# Editing a helical minibinder against glycine cleavage system H protein

This site on glycine cleavage system H protein posed a mixed chemical problem: exposed valines and a tyrosine lay among acidic side chains, so a binder had to cover nonpolar surface while accommodating charged groups that are costly to remove from water. All structures were modelled, and every effect on binding came from a computed assessment of the interface rather than from an experiment.

Target sequence: MKIDQNARYTKTHEWARKEDDVFVIGISDYAQSTLSDIVYVELPEVGDEIIGGDQFGVVESVKAAADVFSPLSGEVVAINEALEDAPEVVNSDAFGDGWLIKIKAGDETEWDTLLTPEDYQQVIETESE

Starting binder: STLAEEQRLLASLLRQKGRIEKKIAAARENMEESEDRDPVLYPLYAELRKVMKKVRITRIRIKALEREIAANQ

Predicted structure:
């Protein structure tokens, strides 16, 4: 089970990673493995304002649908358009090409409230028991 | 194409979306009893993705046309 050491996490299995002047957001490798084959991803529109802790999208597999919550507040500046053609990239590369949105954060201090990779490892270990 | 034409296209695409979503819901009722994967669901989601890509593109075109109309006021 992969955990990106440059990301921070939510208890609901979303990740955020700072890249230049934006934050990239996706679901963790643990989350994609739990969902199985992802067949559809519902994302917001560029320009939408998102509040940390609120739902911004949905990930659907043949097994289940899961709401996706934002780790941080900000404005959506990009969506991963490739997922329209190849949603399975979320399964194969959850922390890389499987990203969901990029936001320009309104309050970067929210980053400090997110789980470190070490703390997230504990969340996964507790749930997988 | 005109704003009205793009708006009619969007309405048609949203009706297609609704029909596909209804088929997906019906298929899930059958699938939840037994299967990790269902050959019925994968093609339906493929269709849904194609329609939603067109919806996104059409919405972008509508926004651009609305800005053009506003700028020419």
């Amino acid at each position: 089970m992969k955990i990106d050491q440059n990301a921070r996490y939510t208890k609901t299995h979303e990740w955020a990673r700072k890249e230049d002047d934006v934050f990239v957001i996706g679901i963790s490798d643990y989350a994609q493995s739990t969902l199985s084959d992802i067949v559809y991803v519902e994302l917001p529109e560029v320009g939408d304002e998102i509040i940390g802790g609120d739902q911004f999208g949905v990930v659907e597999s043949v097994k289940a649908a899961a709401d996706v919550f934002s780790p941080l507040s900000g404005e959506v500046v990009a969506i991963n358009e490739a997922l329209e053609d190849a949603p399975e990239v979320v399964n194969s590369d959850a922390f890389g090409d499987g990203w969901l949105i990029k936001i320009k954060a309104g309050d970067e201090t929210e980053w400090d409230t997110l789980l470190t990779p070490e703390d997230y490892q504990q969340v996964i270990e507790t749930e997988s028991e | 194409s005109t704003l009205a034409e793009e708006q009619r296209l969007l309405a048609s695409l949203l009706r297609q979306k609704g029909r596909i979503e209804k088929k997906i819901a019906a298929a899930r009722e059958n699938m939840e009893e037994s299967e990790d994967r269902d050959p019925v669901l994968y093609p339906l989601y493929a269709e849904l993705r194609k329609v939603m890509k067109k919806v996104r593109i059409t919405r972008i075109r509508i926004k651009a046309l609305e800005r053009e109309i506003a700028a020419n006021q």

Each round edited the incumbent, the best design up to that point. Residues belong to the binder unless assigned to the target.

## 1. Arg28→Met

Arg28, in helix 1, hydrogen-bonded to the backbone of target Ser61 and Val62 and rested against that valine. With methionine there, the design scored far below the incumbent and had no reliable bound pose. Methionine's inability to donate side-chain hydrogen bonds was a likely cause.

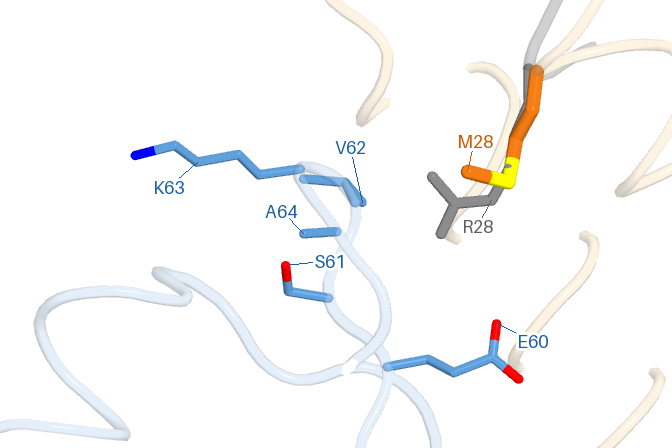
Arg28→Met overlaid on the incumbent's pose, with the old side chain gray, the new one orange and target residues, including Ser61 and Val62, blue. The close-ups each come from a single predicted structure, whose polar contacts are dashed; the discussion ignores those that don't recur across predictions.

## 2. Arg49→Lys + Arg56→Glu

In helix 2, Arg49 hydrogen-bonded to the backbone of target Val39 and Glu84 and lay against target Tyr40, Glu84 and Pro87. Arg56 formed salt bridges with target Glu81 and Glu84. Together the edits were predicted to impair binding severely, and the binder's placement became uncertain. Lysine's more limited hydrogen bonding, repulsion of the new glutamate, or both could have been responsible.

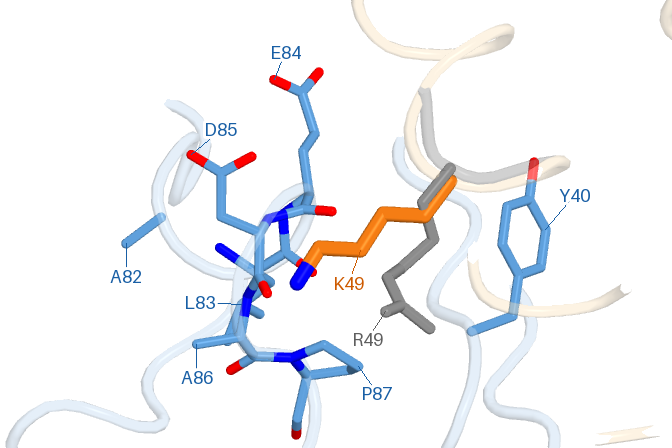
Arg49→Lys overlaid on the incumbent's pose, near target Tyr40, Glu84 and Pro87.

## 3. Arg49→Ile

Arg49, which linked two stretches of target backbone, was next replaced alone. The isoleucine variant was expected to be a much weaker binder. No dependable complex emerged, probably because a short, branched hydrocarbon could supply neither the hydrogen bonds nor the charge.

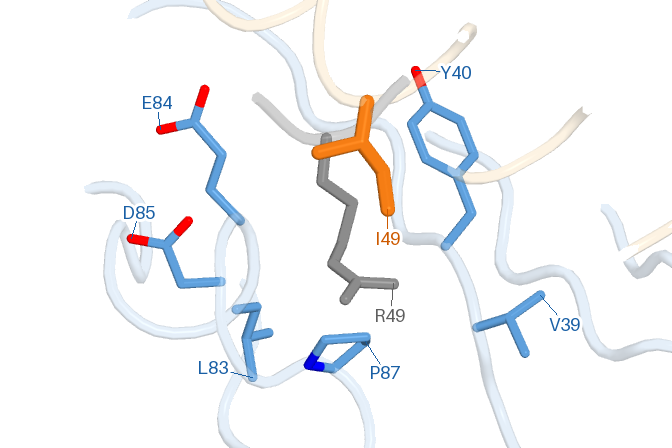
Arg49→Ile beside target Val39, Tyr40 and Glu84.

## 4. Arg49→Glu

This edit reversed the charge of the arginine lying against target Glu84. The variant scored far below the incumbent, with its binding mode unresolved. A carboxylate cannot donate hydrogen bonds to backbone carbonyls, and nearby target acids probably repelled it.

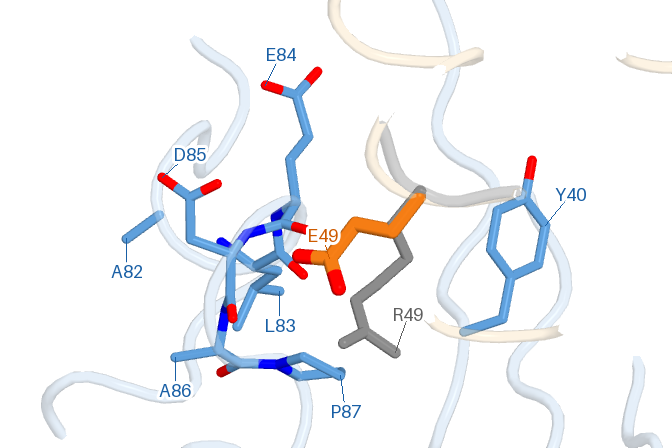
Arg49→Glu superimposed on the incumbent's pose, near target Tyr40, Glu84 and Asp85.

## 5. Tyr42→Ile + Leu48→Met

On helix 2, Tyr42 hydrogen-bonded to target Asp37 and covered target Val39 and Val62, while Leu48 touched target Tyr40. The pair of edits was predicted to impair binding greatly. The binder could not be placed with confidence; loss of the tyrosine's ring and hydroxyl was plausible as a cause, but this round did not separate the edits.

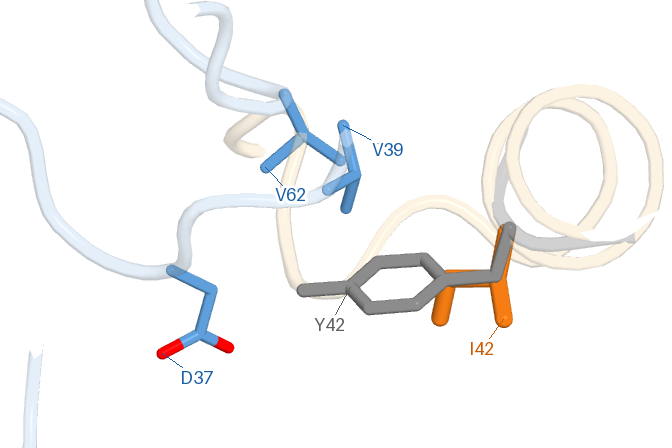
Tyr42→Ile overlaid on the incumbent's pose, with target Asp37, Val39 and Val62.

## 6. Leu41→Tyr

Leu41, in helix 2, made a nonpolar contact with target Val62. The tyrosine variant scored far below the incumbent and lacked a well-defined pose. Its larger ring may have fitted poorly against the target loop.

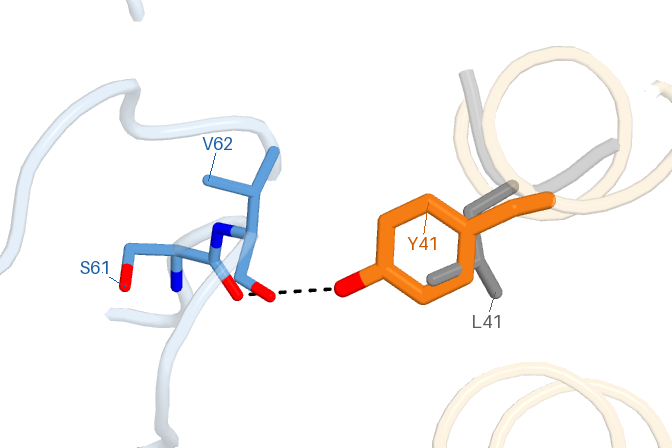
Leu41→Tyr beside target Ser61 and Val62.

## 7. Arg49→Phe

An aromatic ring replaced the arginine that touched target Tyr40 and Pro87. This design was expected to be a far weaker binder, and no credible complex was obtained. Nonpolar bulk apparently could not substitute for arginine's charge and bonds to the backbone.

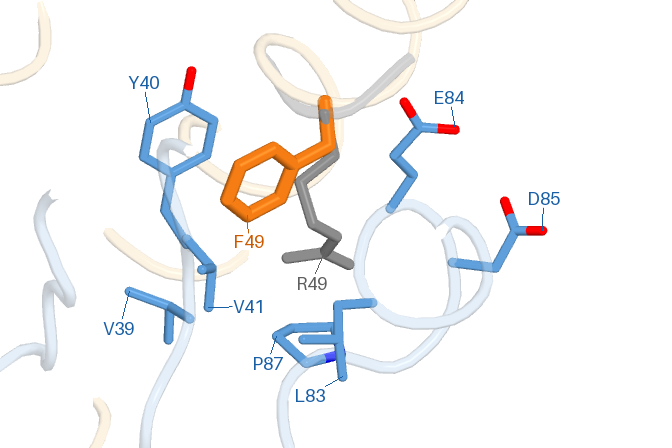
Arg49→Phe superimposed on the incumbent's pose, near target Val39, Tyr40 and Pro87.

## 8. Arg49→Leu + Arg56→Tyr

Both arginines contacting target Glu84 were exchanged for neutral residues. The variant scored far below the incumbent, without a trustworthy pose. Although neither edit was isolated, the result fitted the inference that position 49 needed arginine's guanidinium group.

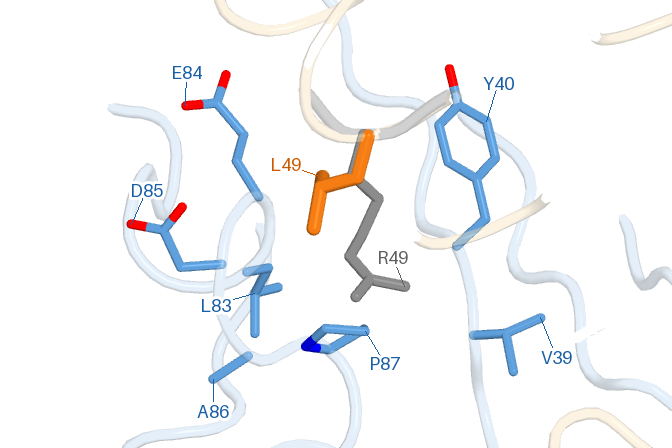
Arg49→Leu overlaid on the incumbent's pose, near target Val39, Tyr40 and Glu84.

## 9. Lys63→Phe

Binder Lys63, toward the end of helix 2, formed a salt bridge with target Glu45. Phenylalanine was predicted to impair binding sharply and left the docking uncertain. Exchanging an ion pair for a hydrophobic ring beside an acid was probably unfavorable.

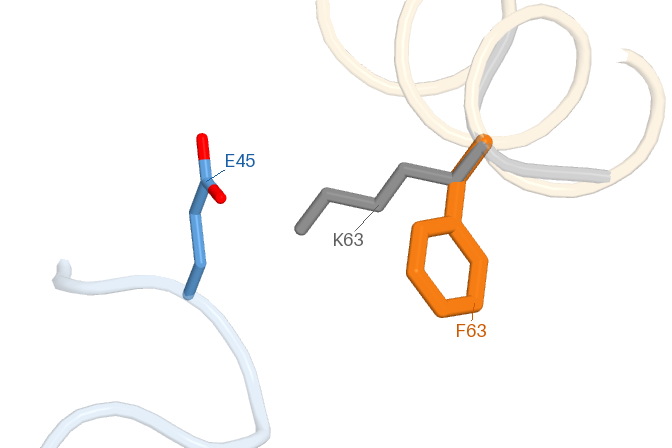
Lys63→Phe superimposed on the incumbent's pose, with target Glu45.

## 10. Leu48→Met

Leu48, which leaned on target Tyr40, was now changed alone. The design scored below the incumbent, though less drastically than in round 5, implicating Tyr42→Ile in that larger drop.

Methionine still touched target Tyr40, but Tyr45 lost its hydrogen bond to target Glu60, and Arg49 lost its hold on target Glu84. Lys17 and Arg28 gained salt bridges to target Glu42 and Glu60, respectively, while Glu21 came near the like-charged target Glu42. The longer side chain may have shifted the interface at a net cost.

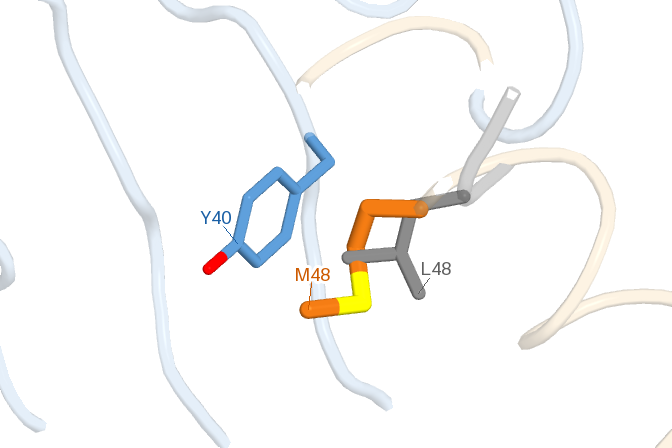
Leu48→Met beside target Tyr40.

## 11. Lys23→Gln + Pro39→Ala

Neither Lys23 in helix 1 nor Pro39 in helix 2 touched the target consistently. The double variant was expected to be a much stronger binder and became the incumbent, carrying both edits forward.

The new residues also made no lasting contact, but Arg37 gained a hydrogen bond to the backbone of target Val62. Replacing proline may have steadied the start of helix 2, although direct contacts did not explain the gain and neither edit could be credited alone.

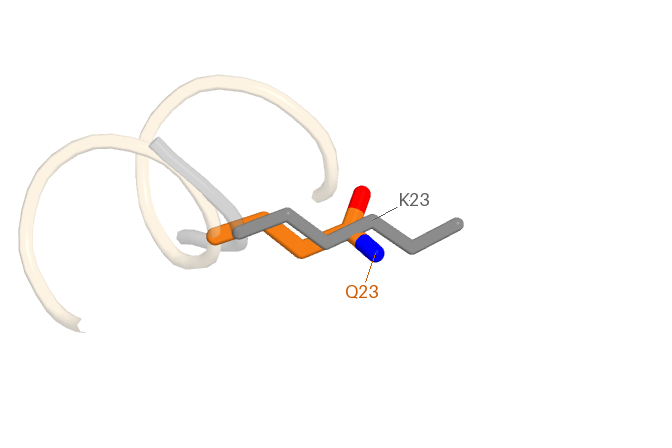
Lys23→Gln, with no target residue near enough to be drawn.

## 12. Tyr42→Lys + Arg59→Leu

Tyr42 contacted target Asp37, Val39 and Val62, and Arg59, farther along helix 2, paired with target Glu45. The edited design scored far below the new incumbent.

Lys42 formed a salt bridge with target Asp37 and touched target Val62, but not Val39. Leu59 had no stable partner, and Arg28 and Arg56 lost their packing against target Val62 and Glu81, respectively. The new ion pair apparently could not offset these combined losses.

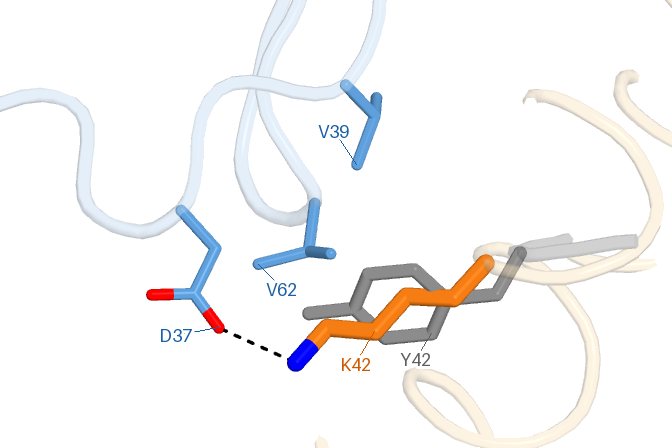
Tyr42→Lys with target Asp37, Val39 and Val62.

## 13. Asp38→Asn + Lys63→Thr

Asp38, early in helix 2, only grazed target Val62, whereas binder Lys63 paired with target Glu45. The combination was predicted to impair binding. Asn38 settled against target Val62, Arg28 lost its packing there, and Thr63 made no persistent contact. The missing salt bridge was a plausible cause, consistent with round 9, but Asn38 may have contributed.

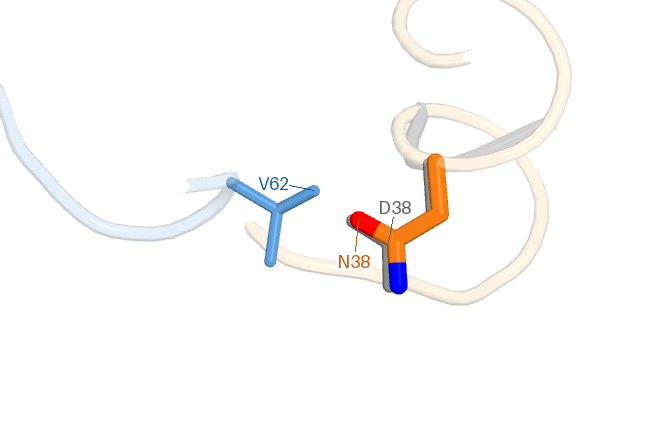
Asp38→Asn beside target Val62.

## 14. Arg28→Glu + Glu33→Tyr

Arg28 held the backbone of target Ser61 and Val62, and Glu33, in the binder's loop, brushed target Lys63. The variant was expected to be a much weaker binder, and its orientation on the target was undetermined. As in round 1, losing the arginine's hydrogen bonds probably mattered; the tyrosine's share was unknown.

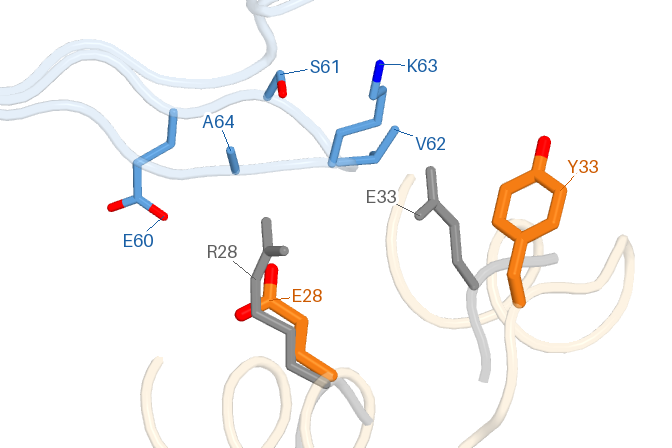
Arg28→Glu + Glu33→Tyr overlaid on the incumbent's pose, near target Ser61, Val62 and Lys63.

## 15. Tyr45→Ile

Tyr45, in helix 2, lay across target Val39, Tyr40 and Glu60 and hydrogen-bonded to that glutamate. Isoleucine was predicted to impair binding severely. No convincing pose remained, suggesting that the ring's reach, its hydroxyl or both were needed.

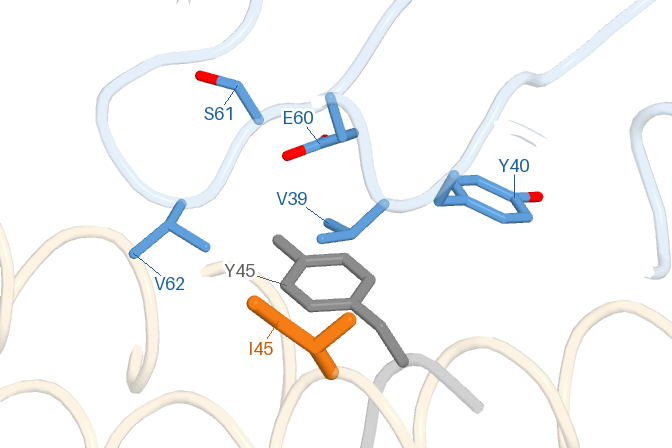
Tyr45→Ile with target Val39, Tyr40 and Glu60.

## 16. Glu21→Arg

Glu21, in helix 1, had no regular partner on the target. The arginine variant scored above the incumbent and replaced it. Arg21 formed a salt bridge with target Glu60, so the charge reversal probably helped by adding attraction, and perhaps by removing an acid from an acidic neighborhood.

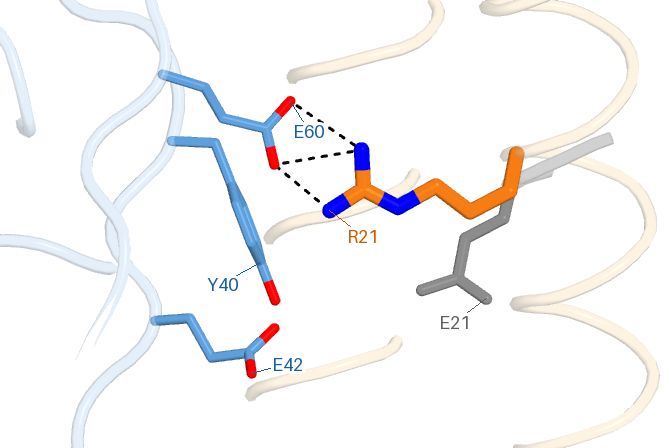
Glu21→Arg with target Tyr40, Glu42 and Glu60.

## 17. Glu33→Lys + Leu48→Ile

Loop residue Glu33 made marginal contact with target Lys63, and Leu48 sat against target Tyr40. The variant scored about level with the incumbent, which was retained.

Ile48 preserved the tyrosine contact, while Lys33 found no steady partner. Lys17 gained a salt bridge with target Glu42, but Tyr42 lost its hydrogen bond to target Asp37 and Arg49 its packing against target Tyr40. These changes may have cancelled out.

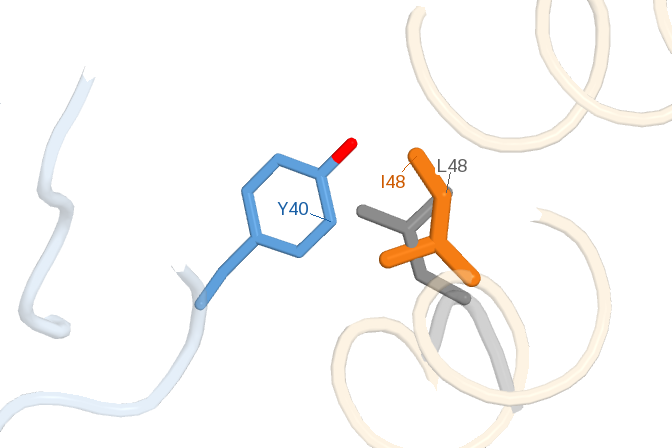
Leu48→Ile beside target Tyr40.

## Final design and preferences of the site

The best design carried Glu21→Arg + Lys23→Gln + Pro39→Ala. It had a confidently modelled interface and was expected to be a much stronger binder than the starting design.

Final binder: STLAEEQRLLASLLRQKGRIRKQIAAARENMEESEDRDAVLYPLYAELRKVMKKVRITRIRIKALEREIAANQ

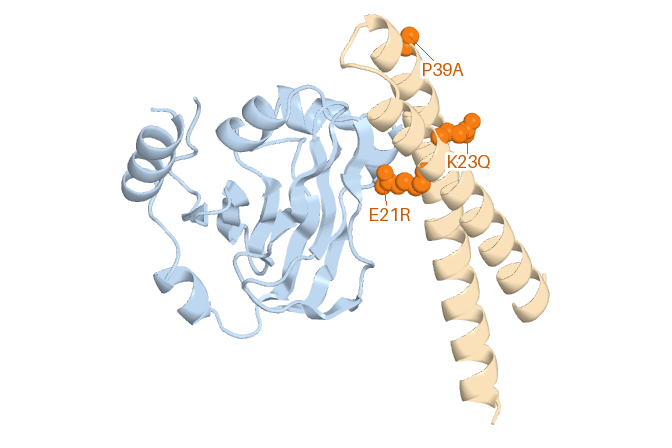
The final complex, with the target pale blue, the binder pale orange and side chains differing from the start as orange spheres.

The predictions favored a nonpolar center: Tyr42 and Tyr45 covering target Val39 and its neighbors while hydrogen-bonding to target Asp37 and Glu60, Leu41 against target Val62, and Leu48 and Met52 against target Tyr40. Isoleucine appeared tolerable at position 48. Arginine was preferred at positions 28 and 49, where it bonded to target backbone.

Around this center, the models favored positive side chains facing target acids: Arg21 toward Glu60, Arg56 toward Glu81 and Glu84, and Arg59 and Lys63 toward Glu45. Support for Arg56 and Arg59 came only from paired edits, and Lys53, which paired with target Asp85, went untested, as did Met52. Gln23 and Ala39 were favored jointly despite lacking steady contacts. The predictions argued against neutralizing or reversing the contacting positive charges, replacing either interface tyrosine, or placing tyrosine at position 41 or methionine at 48.